The target is the C-terminal domain of SAGA complex subunit Sgf29 from Schizosaccharomyces pombe: NTVTFTPGMSVAFKLPYTRHNEGGDWIQCIIIKVTGEGAKQRFEVQDPEPDDDGNAGQIYKTTANHLIQIPAKGTPLPPISPKTNVLARYPETTTFYRAEVIRTLPDGSCKLRFEGEEEVGKETVVERHLVLEYNG

The starting antibody Fv has a heavy chain (HC) and a light chain (LC), each numbered sequentially: VH: QVQLVQSGAEVKKPGSSVKVSCKASGYTFTNYAISWVRQAPGQGLEWMGRIGPLSGNTNYAQKFQGRVTITADKSTSTAYMELSSLRSEDTAVYYCARGIGGLLRFHVLAYWGQGTTVTVSS VL: QSVLTQPPSASGTPGQRVTISCSGSSSNIGYRGVNWYQQLPGTAPKLLIYDNNHRPRGVPDRFSGSKSGTSASLAISGLQSEDEADYYCAALDDSDYTLVFGGGIKLTVL

Here is the predicted structure of the unmutated complex.
């Protein structure tokens, strides 16, 4: 499926890295502007969280390669198989991190194990719409 | 209140390594990147790199790639910077710093540790 | 050599308005803007201005900043003796997503 990104949509935005640093932090943002068409589309995204002084977040210009749609709460979504690697929003943050799905709970939420979690065996419950499938 | 408290001064011989700690308090440690900045005597500020504490993802300035390792211990809210193969030119004050906002604002360094003097001499 | 260029020194007298400059490129100041730091002798740097012209909480309004293209300025009005310090401009460089600093400018209050 091809995602059509539009203003007002919530997305996980991949923070750019130098070539020597693999992986990435994915930050929840809102699309505020779309320009161009097709493969030439460019996007402006903004961190919806104000800074410590209460000022609006910076606007970043990016391309579709750095964006994953965050479905709206209540969107019907298929369950994710156990042992699937995902990006999931860590509780009480706006940042998505790599995690492994352990199982889907009866209410549709996912029980996950976040990568790099220091508490051994810690399992975390995350709402399904905040669990994103991605290809690497 | 955001505070960053660094480990004490160190004297090192050329060729060795140093590991400086930066203990954070007053905020949710995993929500903000920690940067390391150094300043040689009589010289300007030089950014070394940063870490996202939950993911462990790092980004280093090219000058330090291969010699610097920045890590974080989420359980103690402490970041570390280790610089290897020390030379006399690495004599400097080393600072940790946190951004004014989340990871997208890591570069606006609003909160600074007190600095750690590292002296490299034979 | 610093990626951002600052003159090495400046001076002024109490009460004067002093302007401190910083020059960069389209990949840093021109794109993400400029931040300014004040460093008093023997102390850690202090964030003075960010996003070109925003003052953090606790910074007096006699400090102001501006940007034009790839160049930036810090202005200090009503200069005081305690403003004698080193001042650094800084910016995110989008070409490699690193933080770059100017070489610093020593402000002397005569």
């Amino acid at each position: 499926n091809t995602v059509t990104f539009t203003p007002g949509m919530s997305v996980a935005f991949k923070l750019p890295y130098t070539r020597h640093n693999e992986g990435g932090d994915w930050i929840q943002c809102i699309i505020i502007k779309v320009t161009g068409e097709g493969a030439k589309q460019r996007f402006e995204v903004q961190d919806p969280e104000p800074d410590d002084d209460g000022n609006a977040g910076q606007i970043y210009k990016t391309t579709a390669n750095h964006l994953i749609q965050i479905p709206a709460k209540g969107t019907p979504l298929p369950p994710i198989s156990p042992k699937t690697n995902v990006l999931a929003r860590y509780p009480e943050t706006t940042t998505f991190y790599r995690a492994e799905v352990i199982r889907t709970l009866p209410d549709g939420s996912c029980k996950l194990r976040f990568e790099g979690e220091e508490e051994v065996g810690k399992e975390t419950v995350v709402e399904r719409h905040l669990v994103l499938e991605y290809n690497g | 209140q955001v505070q960053l408290v660094q480990s004490g001064a160190e004297v090192k011989k050329p060729g060795s390594s140093v590991k400086v700690s930066c203990k954070a308090s007053g905020y949710t440690f995993t929500n903000y990147a920690i940067s390391w900045v150094r300043q040689a005597p009589g010289q300007g500020l030089e950014w070394m790199g940063r870490i996202g504490p939950l993911s462990g993802n790092t980004n280093y300035a090219q000058k330090f790639q291969g010699r610097v390792t920045i890590t974080a211990d989420k359980s103690t809210s402490t970041a570390y910077m280790e610089l290897s193969s020390l030379r006399s030119e690495d004599t400097a004050v080393y600072y940790c710093a946190r951004g004014i906002g989340g990871l997208l604002r890591f570069h606006v360094l609003a909160y600074w540790g007190q600095g750690t003097t590292v002296t490299v001499s034979s | 050599q610093s990626v951002l260029t600052q003159p090495p020194s400046a001076s002024g007298t109490p009460g004067q308005r002093v302007t401190i400059s910083c020059s960069g490129s389209s990949s840093n100041i021109g794109y993400r803007g400029v931040n300014w730091y004040q460093q008093l002798p023997g102390t850690a740097p202090k964030l003075l201005i960010y996003d070109n012209n925003h003052r953090p909480r606790g910074v007096p309004d006699r400090f102001s900043g501006s940007k034009s293209g790839t160049s930036a300025s810090l202005a200090i009005s009503g200069l005081q003796s305690e403003d004698e310090a080193d001042y650094y401009c800084a910016a995110l460089d989008d070409s490699d997503y690193t933080l770059v600093f100017g070489g610093g400018i020593k402000l002397t209050v005569l």

All structures and binding outcomes here are computed predictions, not measurements.

## Trial 1: LC D51

What happens when LC D51->I puts a hydrophobic side chain into CDR-L2? The design ranks far worse. The aspartate hydrogen-bonds to target Q58, which an isoleucine side chain cannot do. But the variant has no reliable predicted pose, so the loss cannot be pinned on that bond.

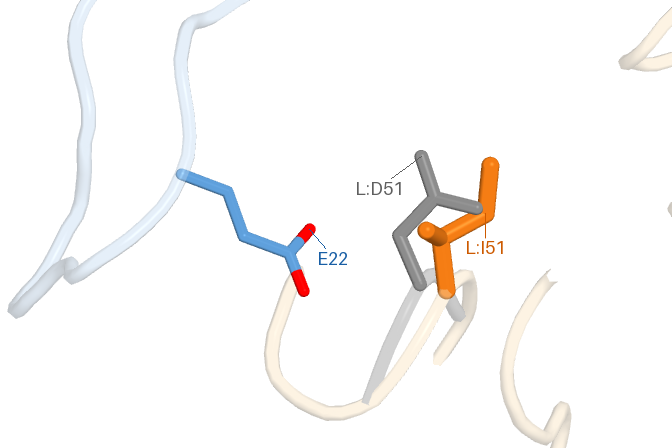
LC D51->I near target E22, with the old binder laid onto the new pose, the old side chain gray, the new one orange and the target blue. Each close-up shows one of several predicted models, with close polar atoms joined by dashes; the text goes by what most predictions agree on, which may be fewer bonds.

## Trial 2: LC Y31

How does CDR-L1 respond to giving up a ring through LC Y31->G? The ranking hardly moves. Tyrosine rests against target K61 and hydrogen-bonds to its backbone, while glycine makes no lasting contact. New contacts elsewhere, including a salt bridge from HC R50 to target D25, may compensate.

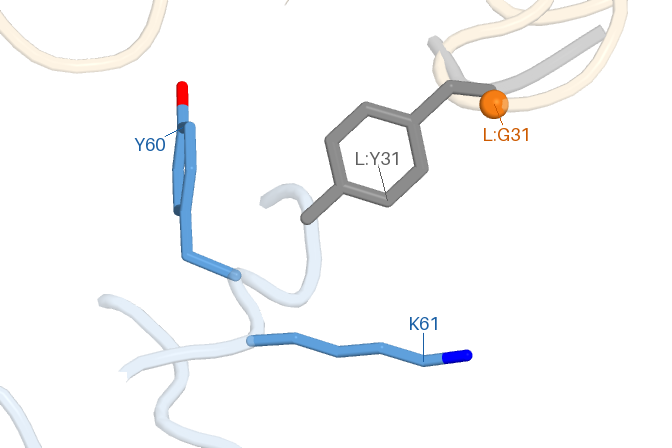
LC Y31->G beside target Y60 and K61.

## Trial 3: HC R105

And HC R105->H, in CDR-H3? It brings a large predicted loss. Arginine forms a salt bridge with target D51 and a hydrogen bond to the backbone of target A56. With the shorter, mostly neutral histidine, no convincing complex emerges, suggesting that this parent sequence depends on arginine's reach or charge.

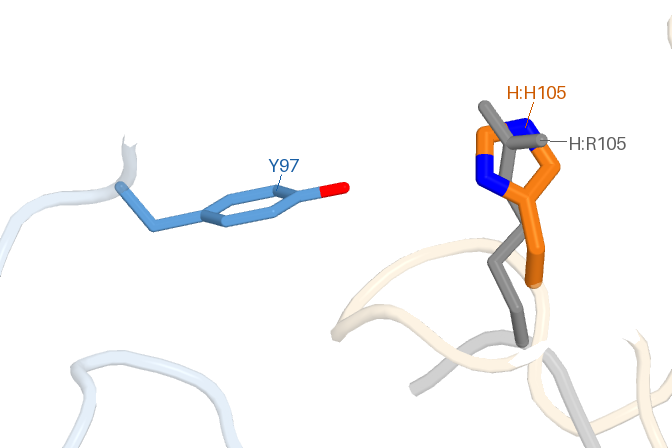
HC R105->H near target Y97, with the old binder laid onto the new pose.

## Trial 4: HC H107

What does a larger ring do in CDR-H3, with HC H107->Y? The modelled interaction stays about level. Histidine only grazes target Q58 and Y60, whereas tyrosine hydrogen-bonds to that glutamine. Meanwhile HC K74 and S75 lose backbone bonds to target E118, which may offset the addition.

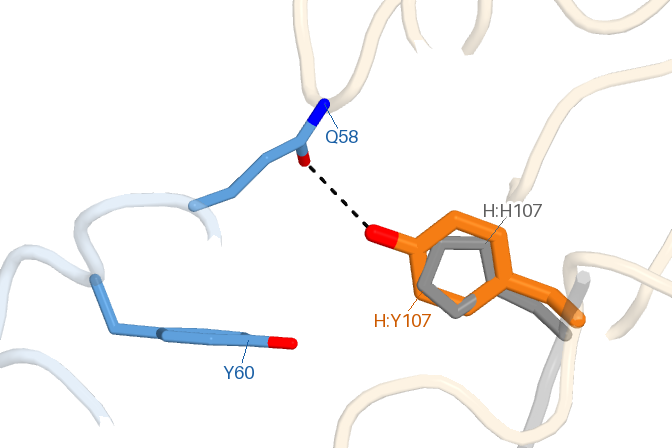
HC H107->Y with target Q58 and Y60.

## Trial 5: LC Y50

How much does a framework edit such as LC Y50->A matter? The modelled interaction gets much weaker. Tyrosine lies against target D51 and hydrogen-bonds to target D51 and N55. Alanine has neither ring nor hydroxyl, which may be why the antibody can no longer be placed with confidence.

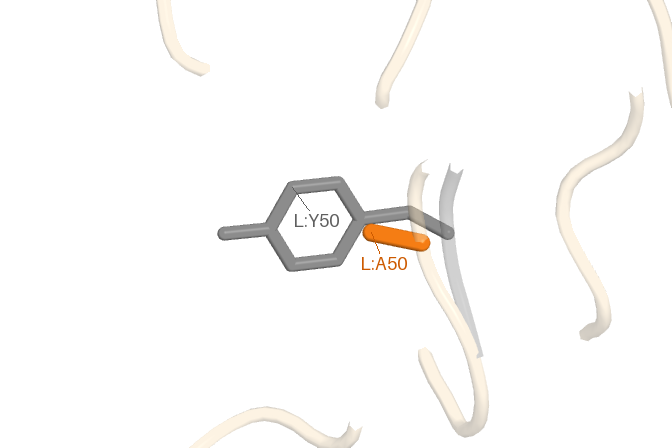
LC Y50->A, with the old binder laid onto the new pose and no target residue close enough to draw.

## Trial 6: HC L103

Suppose HC L103->K adds a positive charge to CDR-H3: what follows? The variant ranks far worse. Leucine nestles against target D25 and I27, while the lysine variant finds no dependable pose. Despite the nearby acid, this spot probably calls for nonpolar packing. The starting design is still the parent sequence.

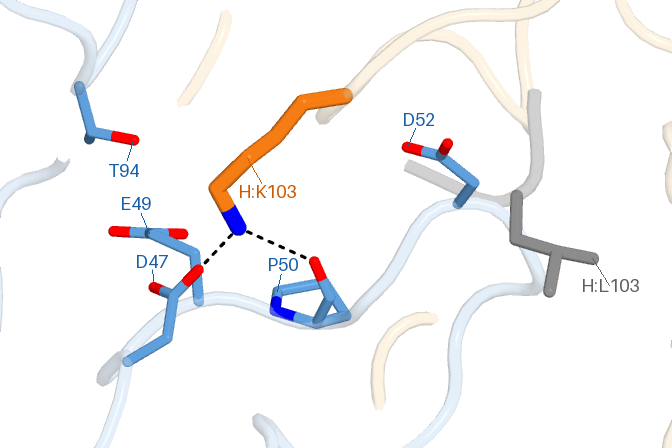
HC L103->K near target D47, E49, P50, D52 and T94, with the old binder laid onto the new pose.

## Trial 7: LC H54

What about a lysine in CDR-L2, through LC H54->K? This gives a slight predicted gain and is carried forward. Histidine just brushes target N55. Lysine packs against it and hydrogen-bonds to the backbone of target A56, plausibly because its longer, flexible chain reaches further along that loop.

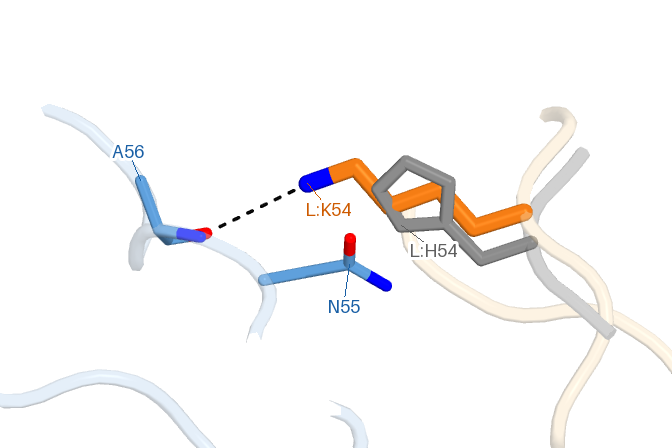
LC H54->K beside target N55 and A56.

## Trial 8: LC P56

Two positions along, how does LC P56->R fare? It ranks better and joins the parent sequence. Proline scarcely meets target D53, but arginine lies against it and forms a salt bridge. HC I100 and Y111 also gain packing on the same acidic loop. The benefit could come from removing a rigid proline as much as from adding charge.

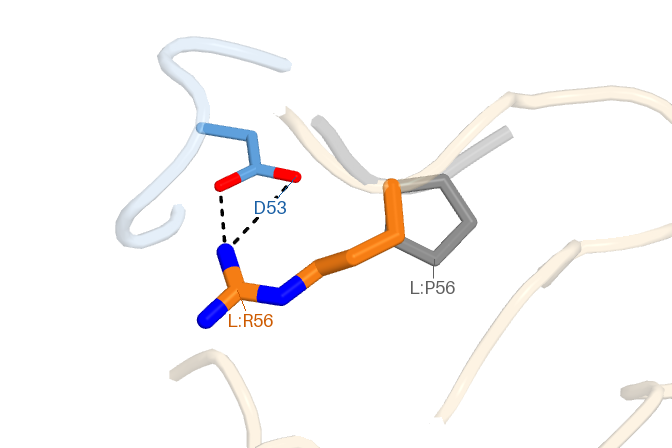
LC P56->R next to target D53.

## Trial 9: HC R98

What comes of HC R98->Y at the base of CDR-H3? The predicted loss is large, and the edit is dropped. Arginine makes a salt bridge with target D52, and the tyrosine variant yields no trustworthy pose. That charge pair likely helps anchor the antibody on the acidic loop.

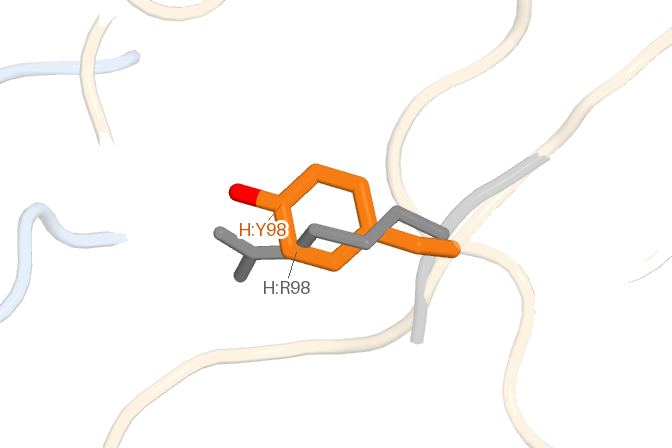
HC R98->Y, with the old binder laid onto the new pose and no target residue near enough to show.

## Trial 10: LC R57

Does an arginine in CDR-L2 behave similarly under LC R57->L? No, the ranking is about the same, and the parent sequence stands. Leucine gives up the salt bridge to target D53 and a bond to the backbone of target D52. It keeps the packing and its own backbone bond to target D53, which seem to suffice.

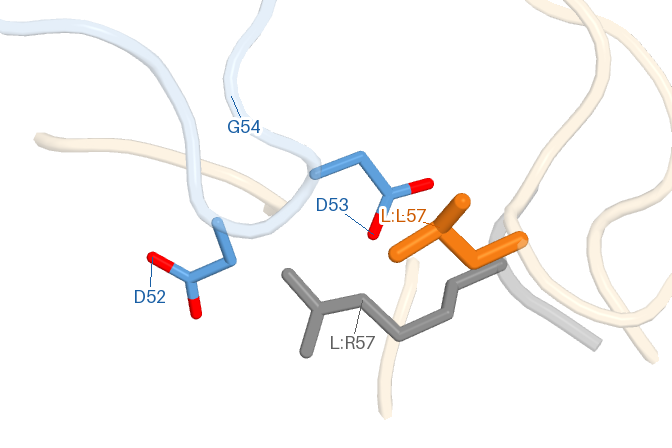
LC R57->L with target D52, D53 and G54.

## Trial 11: LC R32

And the same exchange in CDR-L1, LC R32->L? The modelled interaction gets stronger, and the edit is kept. Arginine bonds to target Q58 and the backbone of target I59, and packs against target Q58 and Y60. Leucine retains only the contact with target Y60.

Target Q58 now engages HC R105 and releases LC D51. An uncharged side chain may suit the aromatic neighbour better while letting the polar partners rearrange.

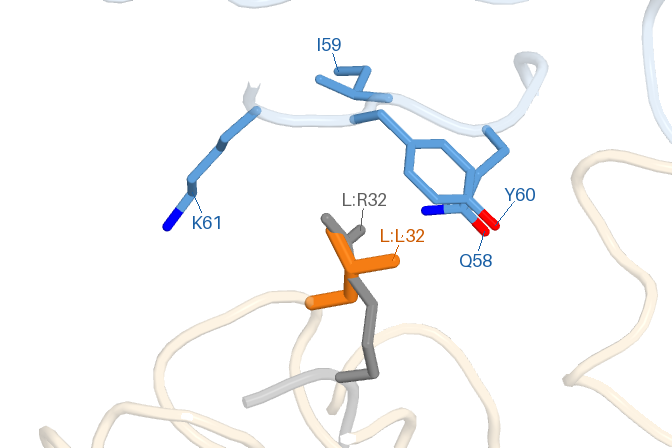
LC R32->L alongside target Q58, I59, Y60 and K61.

## Trial 12: LC R56

What if LC R56->E reverses a charge in CDR-L2? There is no clear predicted change, and arginine stays. The salt bridge to target D53 gives way to two acids close together, which ought to repel. The contacts do not explain this tolerance, but it suggests that the earlier gain owed more to replacing proline than to positive charge.

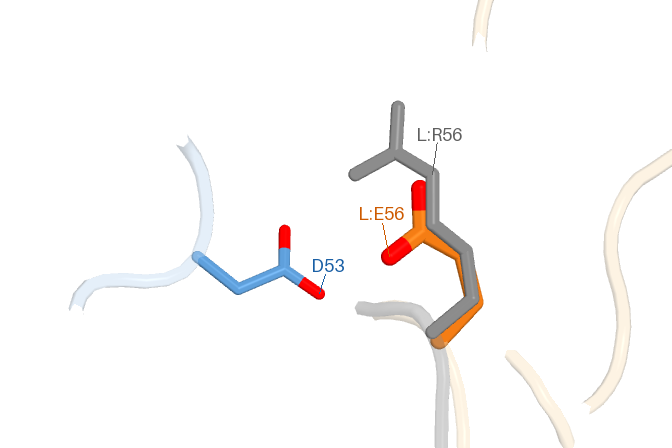
LC R56->E next to target D53.

## Trial 13: HC I100

How does a polar side chain fit into CDR-H3, with HC I100->N? It ranks level with the parent sequence and is not adopted. Isoleucine's packing against target D51 and D53 is traded for a hydrogen bond to the latter. Both residues make a backbone-to-backbone bond with target D52, which may be what counts here.

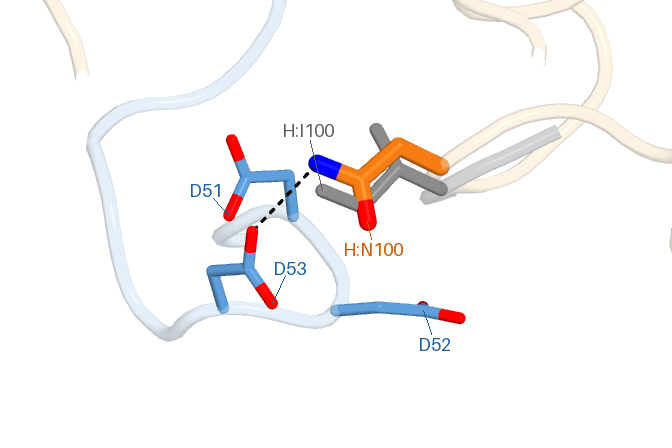
HC I100->N with target D51, D52 and D53.

## Trial 14: HC R105 again

What does HC R105->H do to the current parent sequence? This time the modelled interaction is essentially unchanged, though arginine is retained. Histidine loses the links to target D51 and A56 but keeps the hydrogen bond and packing with target Q58. The three LC edits adopted since trial 3 apparently make the arginine dispensable, although none can be singled out.

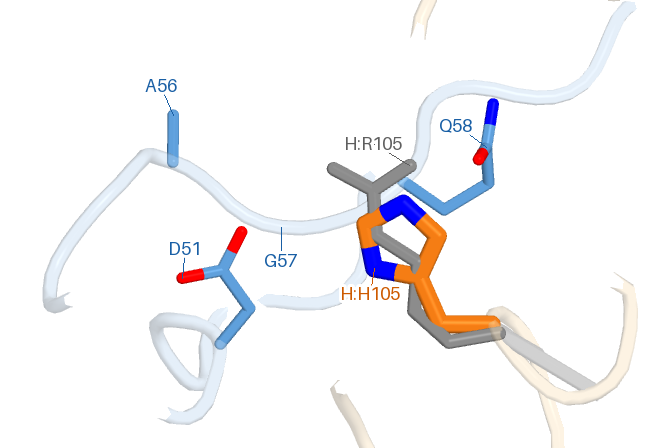
HC R105->H with target D51, A56, G57 and Q58.

## Trial 15: LC Y31 again

What is a hydroxyl worth in CDR-L1, judging by LC Y31->F? The ranking barely shifts, so tyrosine remains. It packs against target Y60 and K61 and hydrogen-bonds to the latter, whereas phenylalanine only skims target Y60. Together with the glycine result, this suggests that a side chain can make several contacts yet be replaceable.

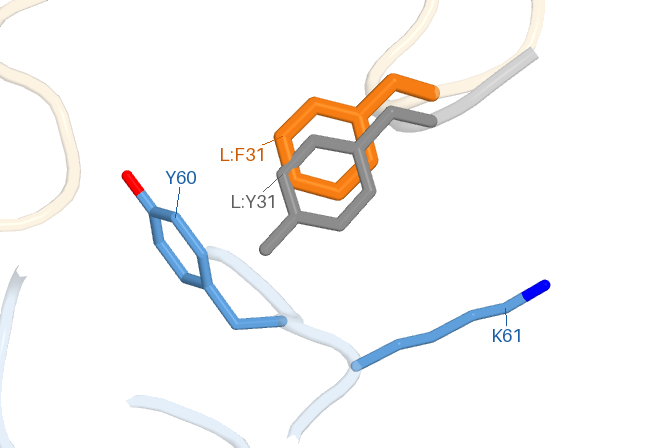
LC Y31->F beside target Y60 and K61.

## Trial 16: HC G52

What happens when HC G52->N adds a side chain to CDR-H2? The design ranks better and becomes the parent sequence. Glycine has no consistent contact, while asparagine rests against target D25 and hydrogen-bonds to target D25 and Y97. A small amide, able both to donate and to accept hydrogen bonds, seems well matched to this polar gap.

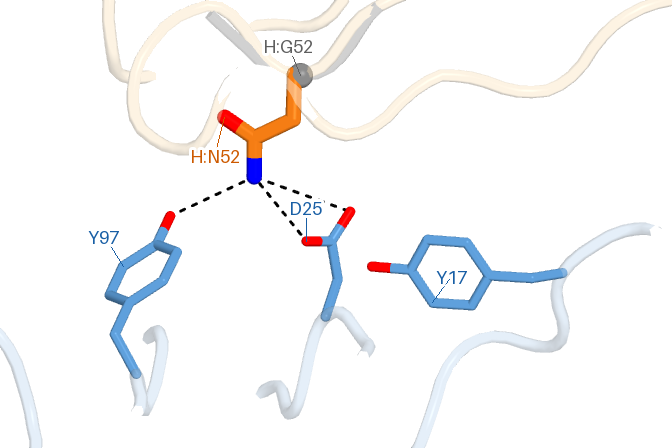
HC G52->N among target Y17, D25 and Y97.

## Trial 17: LC L32

Where does an aromatic ring in CDR-L1 rank, with LC L32->Y? It is roughly a tie, and leucine stays. Tyrosine preserves the packing against target Y60 and adds a bond to the backbone of target K61. Losses elsewhere, including the salt bridge from HC R105 to target D51, may cancel that addition.

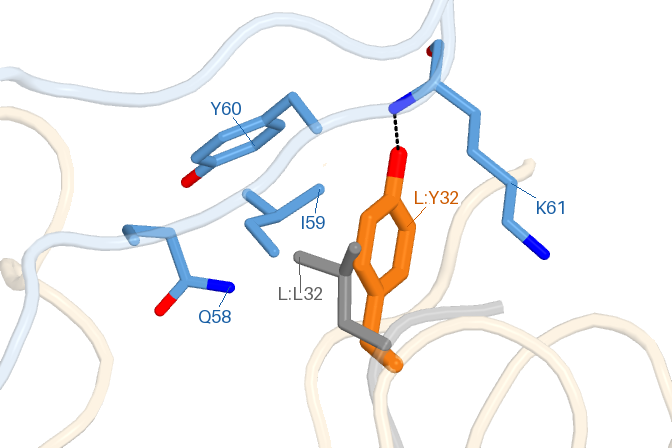
LC L32->Y alongside target Q58, I59, Y60 and K61.

## Trial 18: HC N57

What follows when HC N57->D turns an amide into an acid in CDR-H2? The modelled interaction gets weaker, and the edit is dropped. Asparagine packs against target Y17 and hydrogen-bonds to target D25. Aspartate bonds to the tyrosine instead but places its negative charge near target D25, so repulsion is a likely cause.

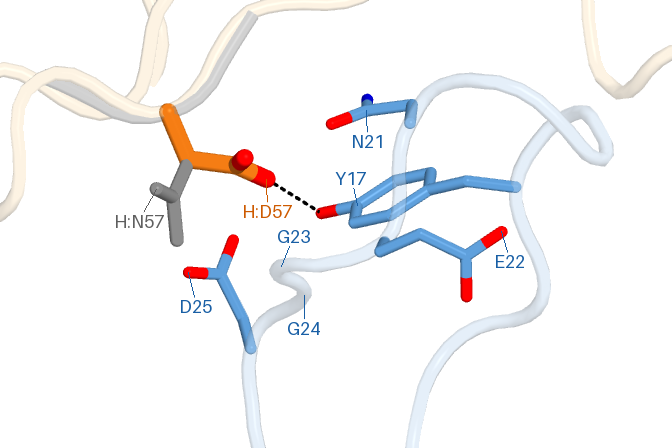
HC N57->D near target Y17, N21, E22, G23, G24 and D25.

## What the predictions favor

The best design carries LC R32->L, LC H54->K, LC P56->R and HC G52->N, and ranks far better than the start: VH: QVQLVQSGAEVKKPGSSVKVSCKASGYTFTNYAISWVRQAPGQGLEWMGRINPLSGNTNYAQKFQGRVTITADKSTSTAYMELSSLRSEDTAVYYCARGIGGLLRFHVLAYWGQGTTVTVSS VL: QSVLTQPPSASGTPGQRVTISCSGSSSNIGYLGVNWYQQLPGTAPKLLIYDNNKRRRGVPDRFSGSKSGTSASLAISGLQSEDEADYYCAALDDSDYTLVFGGGIKLTVL

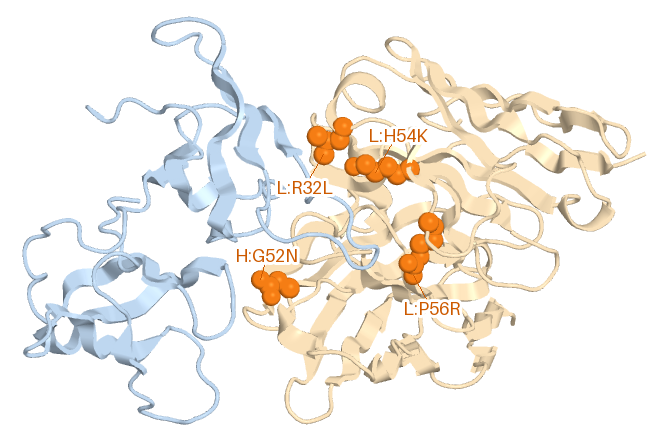
The final complex, with the target pale blue, the binder pale orange and the side chains that differ from the start as orange spheres.

So what does this target want from a binder? Along its acidic loop, from target D51 to A56, the predictions favor arginine at HC 98, tyrosine at LC 50 and, slightly, lysine at LC 54. At LC 56, arginine outranks proline and glutamate does about as well as arginine, so flexibility may matter more than charge.

They also favor nonpolar packing: leucine at HC 103 against target I27, and leucine or tyrosine at LC 32 against target Y60. HC L104 contacts both of those target residues, though no edit tests it. Around target D25, neutral asparagines at HC 52 and 57 are preferred.

LC 31, LC 57, HC 100 and HC 107 tolerate the edits tried, while arginine is the safer choice at HC 105 because histidine's effect depends on the rest of the antibody. The predicted losses warn against lysine at HC 103, an acid at HC 57, isoleucine in place of LC D51, and giving up HC R98 or LC Y50.